# Editing a nanobody against Integrator complex subunit 15

The target was Integrator complex subunit 15 (IntS15) from Drosophila melanogaster. The site was a largely helical surface, bordered by loops, that mixed hydrophobic and charged side chains.

Target sequence: MSMSIDSNKLLLRKGDMKLDNYPTCAVEALTRLETLIASRNKQNMVMQIISEFIFLERTPKDGDVRKSQALPISQMNLFQEFQLIIALIEYFSRPGRDATRNAIFLSLFGSHLTPQRSKLLSRLISTAVSGSVAPLLSSAGTWMQQVGCKTPLSLEVAQNIVSDFISYSRKTPEQLKQLPMVGPHFAANFMVAVADLYLNEQRSPTLNPPPDALLDTITEWMMENPTLCQASQQPLVLPAGAIAMPFTTPLAGLLRWVVLAPLVSNRSAYSNLHLSLLRALQQLVSSGESTALPSQDLMQIVKSLQSYCARLAESKTDPQADAAYQKCMERFAQAVQIALSSNCITNQIQLLCLLESLPPHKLMKIVIEAHKK

Starting nanobody sequence: EVQLVESGGGLVQAGGSLRLFCAASGFTFSSNAMAWLRQAPGKRREWVALIAEGGHTFYAKSVKDRFTISRDNAKNTVSLQMNSLKPEDTAIYFCAKDYIDYFRFLDSWGQGTQVTVSS

The two are predicted to dock like this:
Amino acid sequence: MSMSIDSNKLLLRKGDMKLDNYPTCAVEALTRLETLIASRNKQNMVMQIISEFIFLERTPKDGDVRKSQALPISQMNLFQEFQLIIALIEYFSRPGRDATRNAIFLSLFGSHLTPQRSKLLSRLISTAVSGSVAPLLSSAGTWMQQVGCKTPLSLEVAQNIVSDFISYSRKTPEQLKQLPMVGPHFAANFMVAVADLYLNEQRSPTLNPPPDALLDTITEWMMENPTLCQASQQPLVLPAGAIAMPFTTPLAGLLRWVVLAPLVSNRSAYSNLHLSLLRALQQLVSSGESTALPSQDLMQIVKSLQSYCARLAESKTDPQADAAYQKCMERFAQAVQIALSSNCITNQIQLLCLLESLPPHKLMKIVIEAHKK
Amino acid sequence: EVQLVESGGGLVQAGGSLRLFCAASGFTFSSNAMAWLRQAPGKRREWVALIAEGGHTFYAKSVKDRFTISRDNAKNTVSLQMNSLKPEDTAIYFCAKDYIDYFRFLDSWGQGTQVTVSS
Repeated sequence: MSMSIDSNKLLLRKGDMKLDNYPTCAVEALTRLETLIASRNKQNMVMQIISEFIFLERTPKDGDVRKSQALPISQMNLFQEFQLIIALIEYFSRPGRDATRNAIFLSLFGSHLTPQRSKLLSRLISTAVSGSVAPLLSSAGTWMQQVGCKTPLSLEVAQNIVSDFISYSRKTPEQLKQLPMVGPHFAANFMVAVADLYLNEQRSPTLNPPPDALLDTITEWMMENPTLCQASQQPLVLPAGAIAMPFTTPLAGLLRWVVLAPLVSNRSAYSNLHLSLLRALQQLVSSGESTALPSQDLMQIVKSLQSYCARLAESKTDPQADAAYQKCMERFAQAVQIALSSNCITNQIQLLCLLESLPPHKLMKIVIEAHKK
Repeated sequence: EVQLVESGGGLVQAGGSLRLFCAASGFTFSSNAMAWLRQAPGKRREWVALIAEGGHTFYAKSVKDRFTISRDNAKNTVSLQMNSLKPEDTAIYFCAKDYIDYFRFLDSWGQGTQVTVSS
């Protein structure tokens, strides 16, 4: 009787898996997971419950020897997706119990995802942004740090937010503008991801600028929230025994935007963003925080400038006479000066040697000479 | 730029019929689900009908068997055939690009079309 209550409900609900009964089984599954998720020896049961009753996936039963080669098959129809989003928003809107909420979120979305789960994750996060659902956004921020802000899944989430709120929106919604206030950890991790998508030759052979409305939004976030970049450094609230992943910061990626922008754009927003980034770097110096600008990220900027200079040489244009190059180097030198003065850069000597390989710029030369040993 | 233009509303007596239309542009219509939402005076916006990319349809309980959603991917249009209309169906009806727009109802893509059902 007592042990069988949950088992009997699952069995009864398996036989009653009709459109009208969904999402009740998913809601009951989420409640059951709260008691199971803390136990390491229940992880296979947790994954089975998630797959079978939340995402309505069918695993291959025949040929269990081949189970490792088969992905679960989604059986959700469009309306069940809709109902699941509602149920998850309600579940993750509940106050308190951050470690349990994060553990469930990571169990739902923290492993290799089917295409259906990836779609639902992106839509859940977009819904949370639209609804200003702070507890869900907190879990999404933790999730993005744990899986990595620049992984394909995180980039897909960032691309979907840009699509939903920038590309296909008539105007930038107030809920997106308020995201740094409602979910600062998520907003900072989103900036790491979205900075990687644009003005980045590792992602595209062409230096594609961000959409104007995205640039304006990020610039306003940085101007109005001077400590936002530090929000990615907050301690994670994780289940007992979990290992927190290192934080990342959006500073290097956004610096790449403002340094490389003169090659492709005249928008004044980049000047405002640059000033905000310099201010953010100065605040890191004041706080005594550890290294915020990995030299590898700064070296990517140097490589892009080298590539541009190589193209100038092919057209027989002197880089020192090129207004765009000179503006790139001015912004770069200003940021490097602040970062070197505060020891915010790893492998400083390697970076200085690489900077010397670029065609000369007056301010950058001064910065290099001031910090050579 | 996404644009949805609703039409076909009007005044009708209870038991009557109307057909709403939505012209869509600014996105890949055939790759997106479409929906109809409605908002009555003083009430929260509610979903009415949903049609998947592949044509499967779903209806709110209050309109099931009376309303039919359909789509024409060649013309980028969605329509809503409303039969056996009741005074409770009086609302502004909005076309939506996706079920996700139900959650983002603060920013309707179009102006909507008024349906008024007199008793």

All structures and outcomes described here were computed predictions, untested by experiment.

The starting binder covered target Leu78, Phe79 and Phe82 with Ala33, Trp47, Leu50 and Phe58. Its third complementarity-determining region (CDR3) shared that patch and extended to target Arg123 and Asp164. Each mutant was made from, and compared with, the best design so far, called the incumbent. All edits were to the binder.

## p.Ala52Asn and p.Phe103Ile

Ala52 in CDR2 grazed target Leu78, while Phe103 in CDR3 lay against target Phe82, Ile85, Ile86 and Thr127. With asparagine and isoleucine in their places, the predicted change in binding was probably a decrease, and the incumbent stayed.

The binder adopted a different pose, with Asn52 against target Phe79 and Ile103 against target Ser126, Thr127, Ser130 and Phe165. Losing the ring may have loosened a hydrophobic anchor, although neither edit was tried alone.

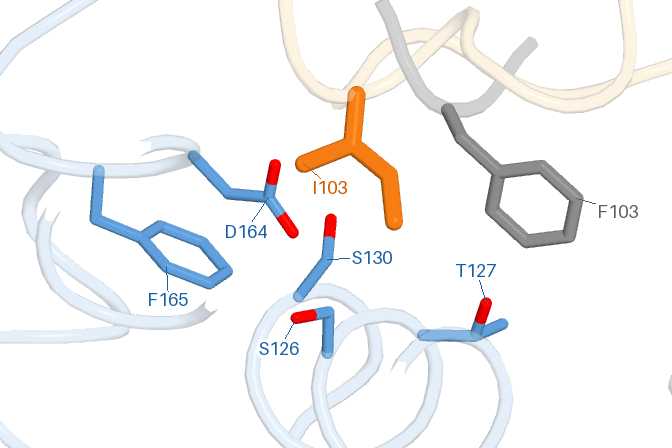
The p.Phe103Ile edit (old side chain gray, new orange) with target Ser126, Thr127, Ser130, Asp164 and Phe165 (blue), the old binder superimposed on the new pose. Each close-up shows one of several predicted models, with close polar atoms joined by dashes; the discussion ignores those that don't recur across predictions.

## p.Tyr99Glu and p.Arg104Trp

In CDR3, Tyr99 touched target Leu78 and Phe82 and hydrogen-bonded to target Glu81 and Arg123, while Arg104 formed a salt bridge with target Asp164. The verdict on changing them to glutamate and tryptophan was greatly reduced predicted binding.

The mutant could not be placed reliably on the target. Plausibly, it suffered from losing both aromatic packing and a charge pair while bringing an acid near target Glu81.

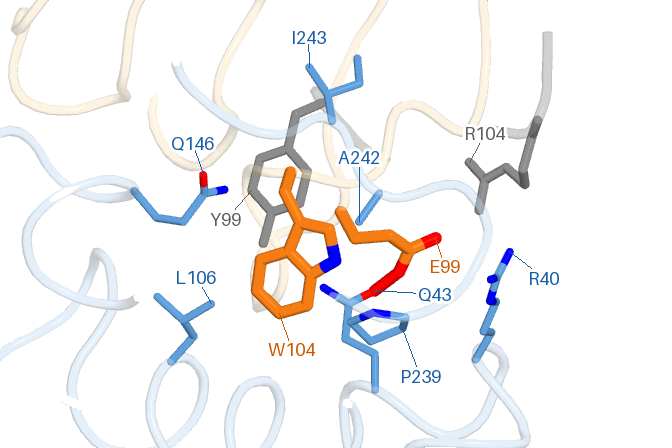
The p.Tyr99Glu and p.Arg104Trp edits with target Arg40, Gln43, Leu106, Gln146 and Ile243, the old binder superimposed on the new pose.

## p.Ala52Glu and p.Lys97Tyr

Glutamate replaced Ala52, at the edge of target Leu78, and tyrosine replaced CDR3 Lys97, which had no consistent target contact. Predicted affinity turned out far lower.

No dependable arrangement emerged. A charge beside a hydrophobic patch may have been costly, or the tyrosine may have disturbed the base of CDR3.

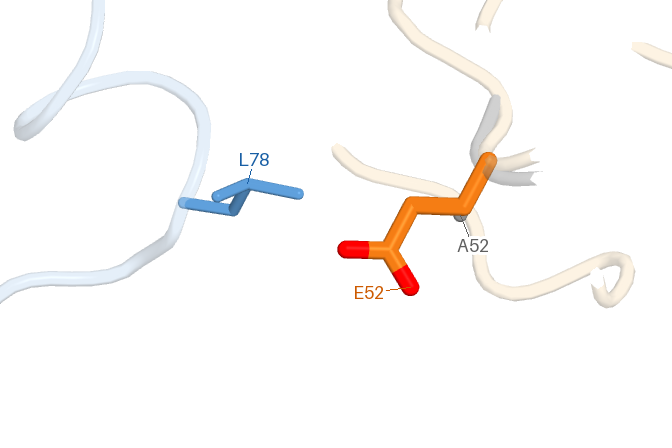
The p.Ala52Glu edit with target Leu78, the old binder superimposed on the new pose.

## p.Ala52Ser and p.Phe58Tyr

Each edit added a hydroxyl to CDR2, one on Ala52 near target Leu78, the other on Phe58, which rested on target Asn77 and Phe79. The modelled association seemed to improve greatly, and this mutant became the incumbent.

Ser52 still only brushed target Leu78, and Tyr58 kept the same partners, so the contacts did not explain the gain. Hydroxyls may have suited the patch's partly exposed rim, but neither edit could be credited separately.

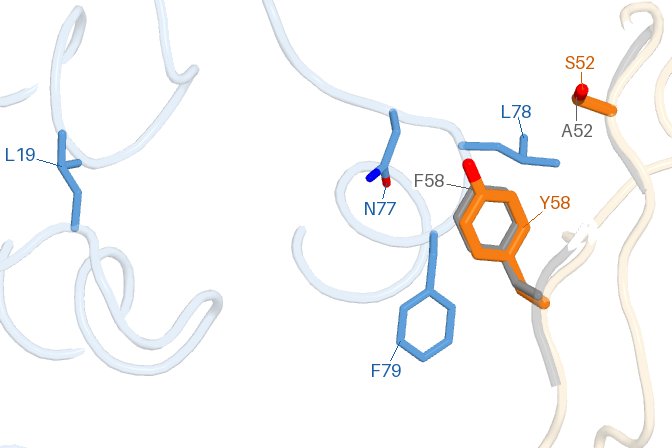
The p.Ala52Ser and p.Phe58Tyr edits with target Leu19, Asn77, Leu78 and Phe79.

## p.Ile100Ser

Serine replaced CDR3 Ile100, which leaned on target Arg123. Predicted binding went down sharply.

The mutant's position was uncertain. Arginine offers a hydrocarbon stem as well as a charged tip, and serine was probably too short and polar to cover it.

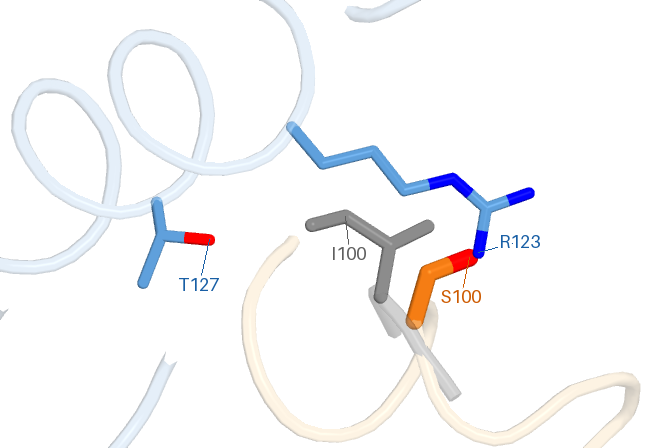
The p.Ile100Ser edit with target Arg123 and Thr127.

## p.Tyr58Phe and p.Phe103Trp

Binder Tyr58, against target Asn77 and Phe79, reverted to phenylalanine, while Phe103, among target Phe82, Ile85, Ile86 and Thr127, became tryptophan. The pair was predicted to be strongly affinity-reducing.

No trustworthy contacts could be assigned. The double ring may have been too large for that space, although the lost hydroxyl could also have mattered.

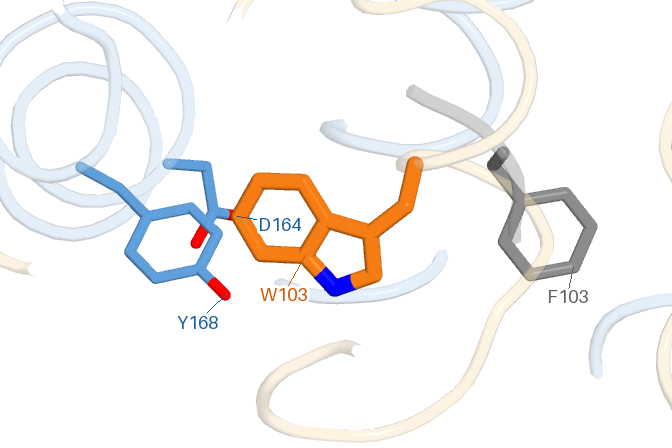
The p.Phe103Trp edit with target Asp164 and Tyr168, the old binder superimposed on the new pose.

## p.Tyr58Phe and p.Phe103Tyr

The same reversion was paired with tyrosine in place of Phe103, adding a hydroxyl to the ring beside target Ile85 and Ile86. The computed change in binding was a large decrease.

Again the complex was poorly defined. Burying a hydroxyl among hydrocarbons is often costly, but the reversion shared by these two mutants prevented blaming position 103 alone.

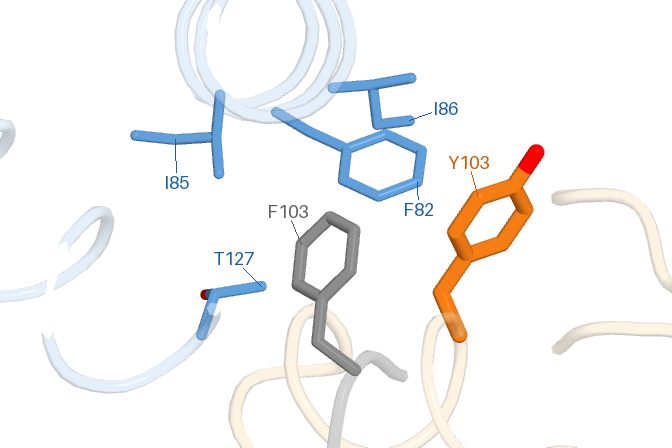
The p.Phe103Tyr edit with target Phe82, Ile85, Ile86 and Thr127.

## p.Ala33Trp

Tryptophan replaced CDR1 Ala33, whose methyl group met target Leu78. The predicted verdict was much weaker binding.

No convincing pose remained. Where a methyl already reached the target, a bulky ring probably held the surfaces apart.

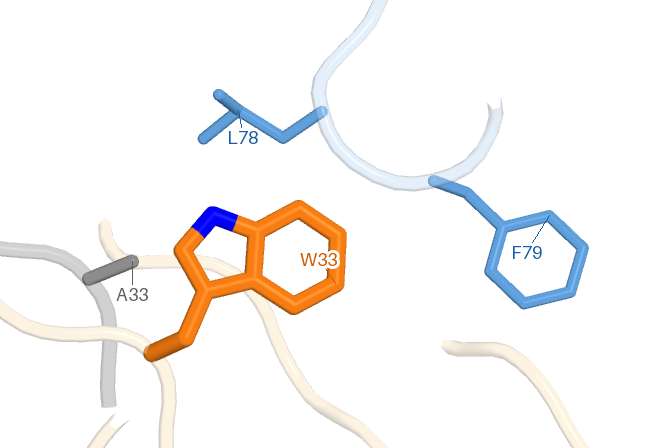
The p.Ala33Trp edit with target Leu78 and Phe79.

## p.Asp98Ser

Serine replaced CDR3 Asp98, the salt-bridge partner of target Arg123. Expected affinity turned out far lower.

The binder had no reliable placement. This single edit suggested that the charge pair mattered and that a neutral hydroxyl could not stand in for the carboxylate.

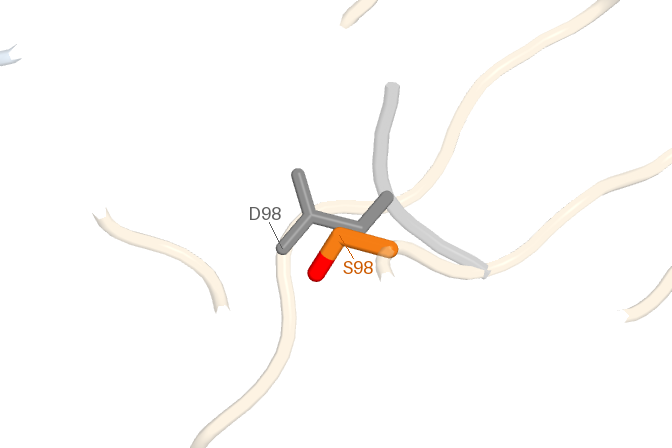
The p.Asp98Ser edit, the old binder superimposed on the new pose, with no target residue close enough to draw.

## p.Ile100Met

Binder Ile100, against target Arg123, was changed to methionine. The modelled association seemed to improve, and Met100 joined Ser52 and Tyr58 in the incumbent.

Methionine kept the contact with target Arg123, and elsewhere binder Glu1 gained a salt bridge with target Arg170. A flexible, unbranched chain may have followed the arginine more closely than isoleucine did, while supplying the nonpolar surface that serine lacked.

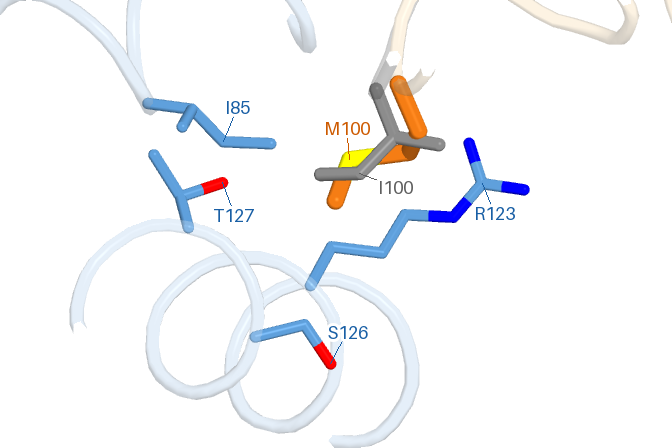
The p.Ile100Met edit with target Ile85, Arg123, Ser126 and Thr127.

## p.Tyr58Glu

Glutamate replaced Tyr58, which in this incumbent touched target Asn77, Leu78 and Phe79. Computed binding fell steeply.

The new contacts could not be established. Exchanging a broad ring for a charge probably deprived the hydrophobic patch of a suitable partner.

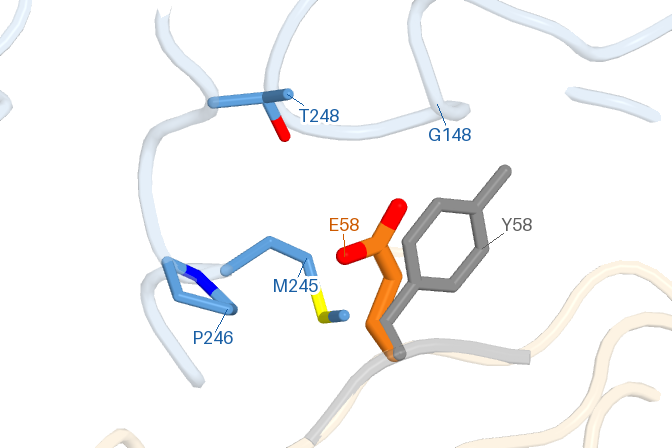
The p.Tyr58Glu edit with target Gly148, Met245, Pro246 and Thr248, the old binder superimposed on the new pose.

## p.Leu50Phe

Phenylalanine replaced CDR2 Leu50, which sat against target Leu78. The edit was classed as strongly affinity-reducing in the prediction.

No well-supported complex resulted. Because both residues are hydrophobic, the likelier difficulty was shape, with a rigid ring crowding a space that fitted leucine.

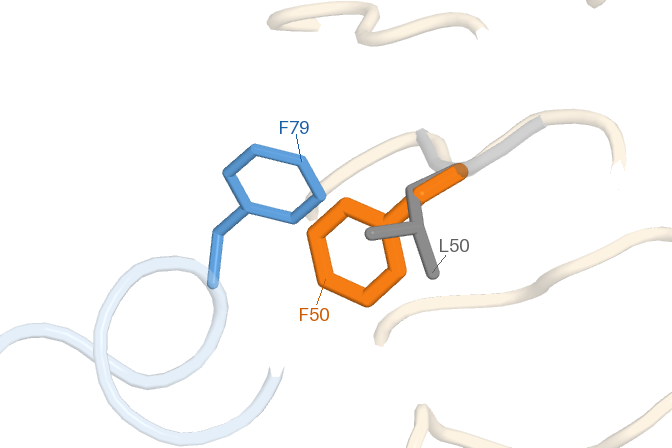
The p.Leu50Phe edit with target Phe79, the old binder superimposed on the new pose.

## p.Phe105Trp

Tryptophan replaced CDR3 Phe105, which only skimmed target Ser130, Pro173 and Gln175. The predicted change in binding was an increase, and the edit was carried forward.

Trp105 settled against target Gln175. The larger ring apparently closed a gap, in contrast to the enlargements at binder positions 33 and 50, where the original side chains already made close contact.

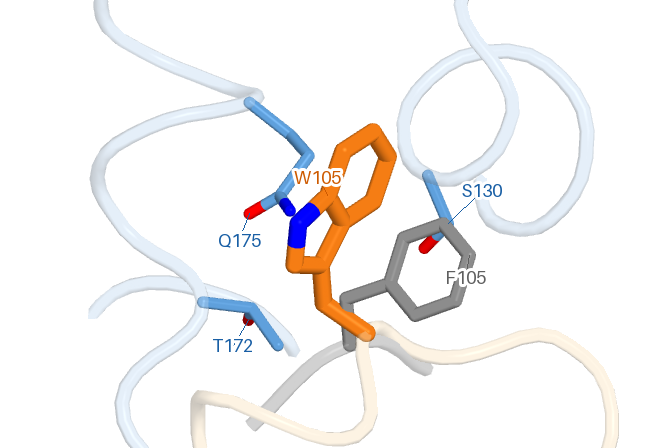
The p.Phe105Trp edit with target Ser130, Thr172 and Gln175.

## p.Tyr58Val and p.Ser108Tyr

Valine replaced Tyr58, which covered target Asn77 and Phe79, and tyrosine replaced CDR3 Ser108, which scarcely reached target Ser169. The verdict was greatly reduced predicted binding, and the incumbent stayed.

Val58 retained only target Phe79, while Tyr108 met target Tyr168 and Ser169. Binder Lys97 gained packing and a hydrogen bond with target Tyr168, and binder Asp107 reached target Lys171. However, binder Ala33 and Leu50 lost target Leu78, and binder Asp101 lost its hydrogen bond to target Tyr168. Together, the edits seemed to trade valuable hydrophobic packing for less useful loop contacts.

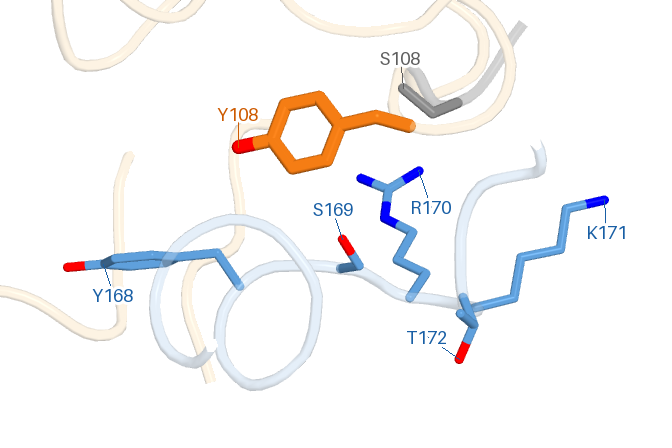
The p.Ser108Tyr edit with target Tyr168, Ser169, Arg170, Lys171 and Thr172.

## p.Ala52Ser, p.Phe58Tyr, p.Ile100Met and p.Phe105Trp together

The best design carried these four edits. It was predicted to bind far better than the start, and its interface was modelled with confidence.

Final sequence: EVQLVESGGGLVQAGGSLRLFCAASGFTFSSNAMAWLRQAPGKRREWVALISEGGHTYYAKSVKDRFTISRDNAKNTVSLQMNSLKPEDTAIYFCAKDYMDYFRWLDSWGQGTQVTVSS

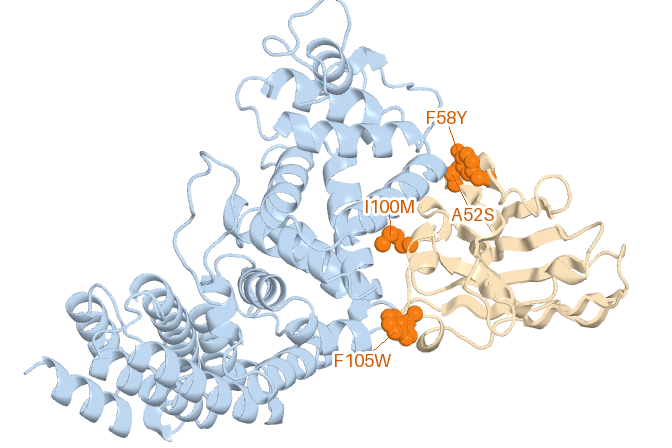
The whole final complex, with the target pale blue, the binder pale orange and the side chains that differ from the start as orange spheres.

Around target Leu78 and Phe79, the predictions favored a close fit from binder Ala33, Trp47 and Leu50, together with small, polar Ser52 and aromatic Tyr58. The binder's Tyr99, Tyr102 and Phe103 rings gathered on target Phe82. Target Arg123 was best served by an acid at binder position 98, a hydrogen bond from Tyr99 and a flexible nonpolar chain at 100. Binder Arg104 paired with target Asp164, binder Val2 and Asp101 met target Tyr168, and a large aromatic at 105 reached target Gln175.

The predictions disfavored extra bulk at binder positions 33 and 50, serine at 98 or 100, and an acid at 58. Paired edits also argued, less directly, against replacing Tyr99, Phe103 or Arg104, and against gaining loop contacts at the expense of the packing on target Leu78.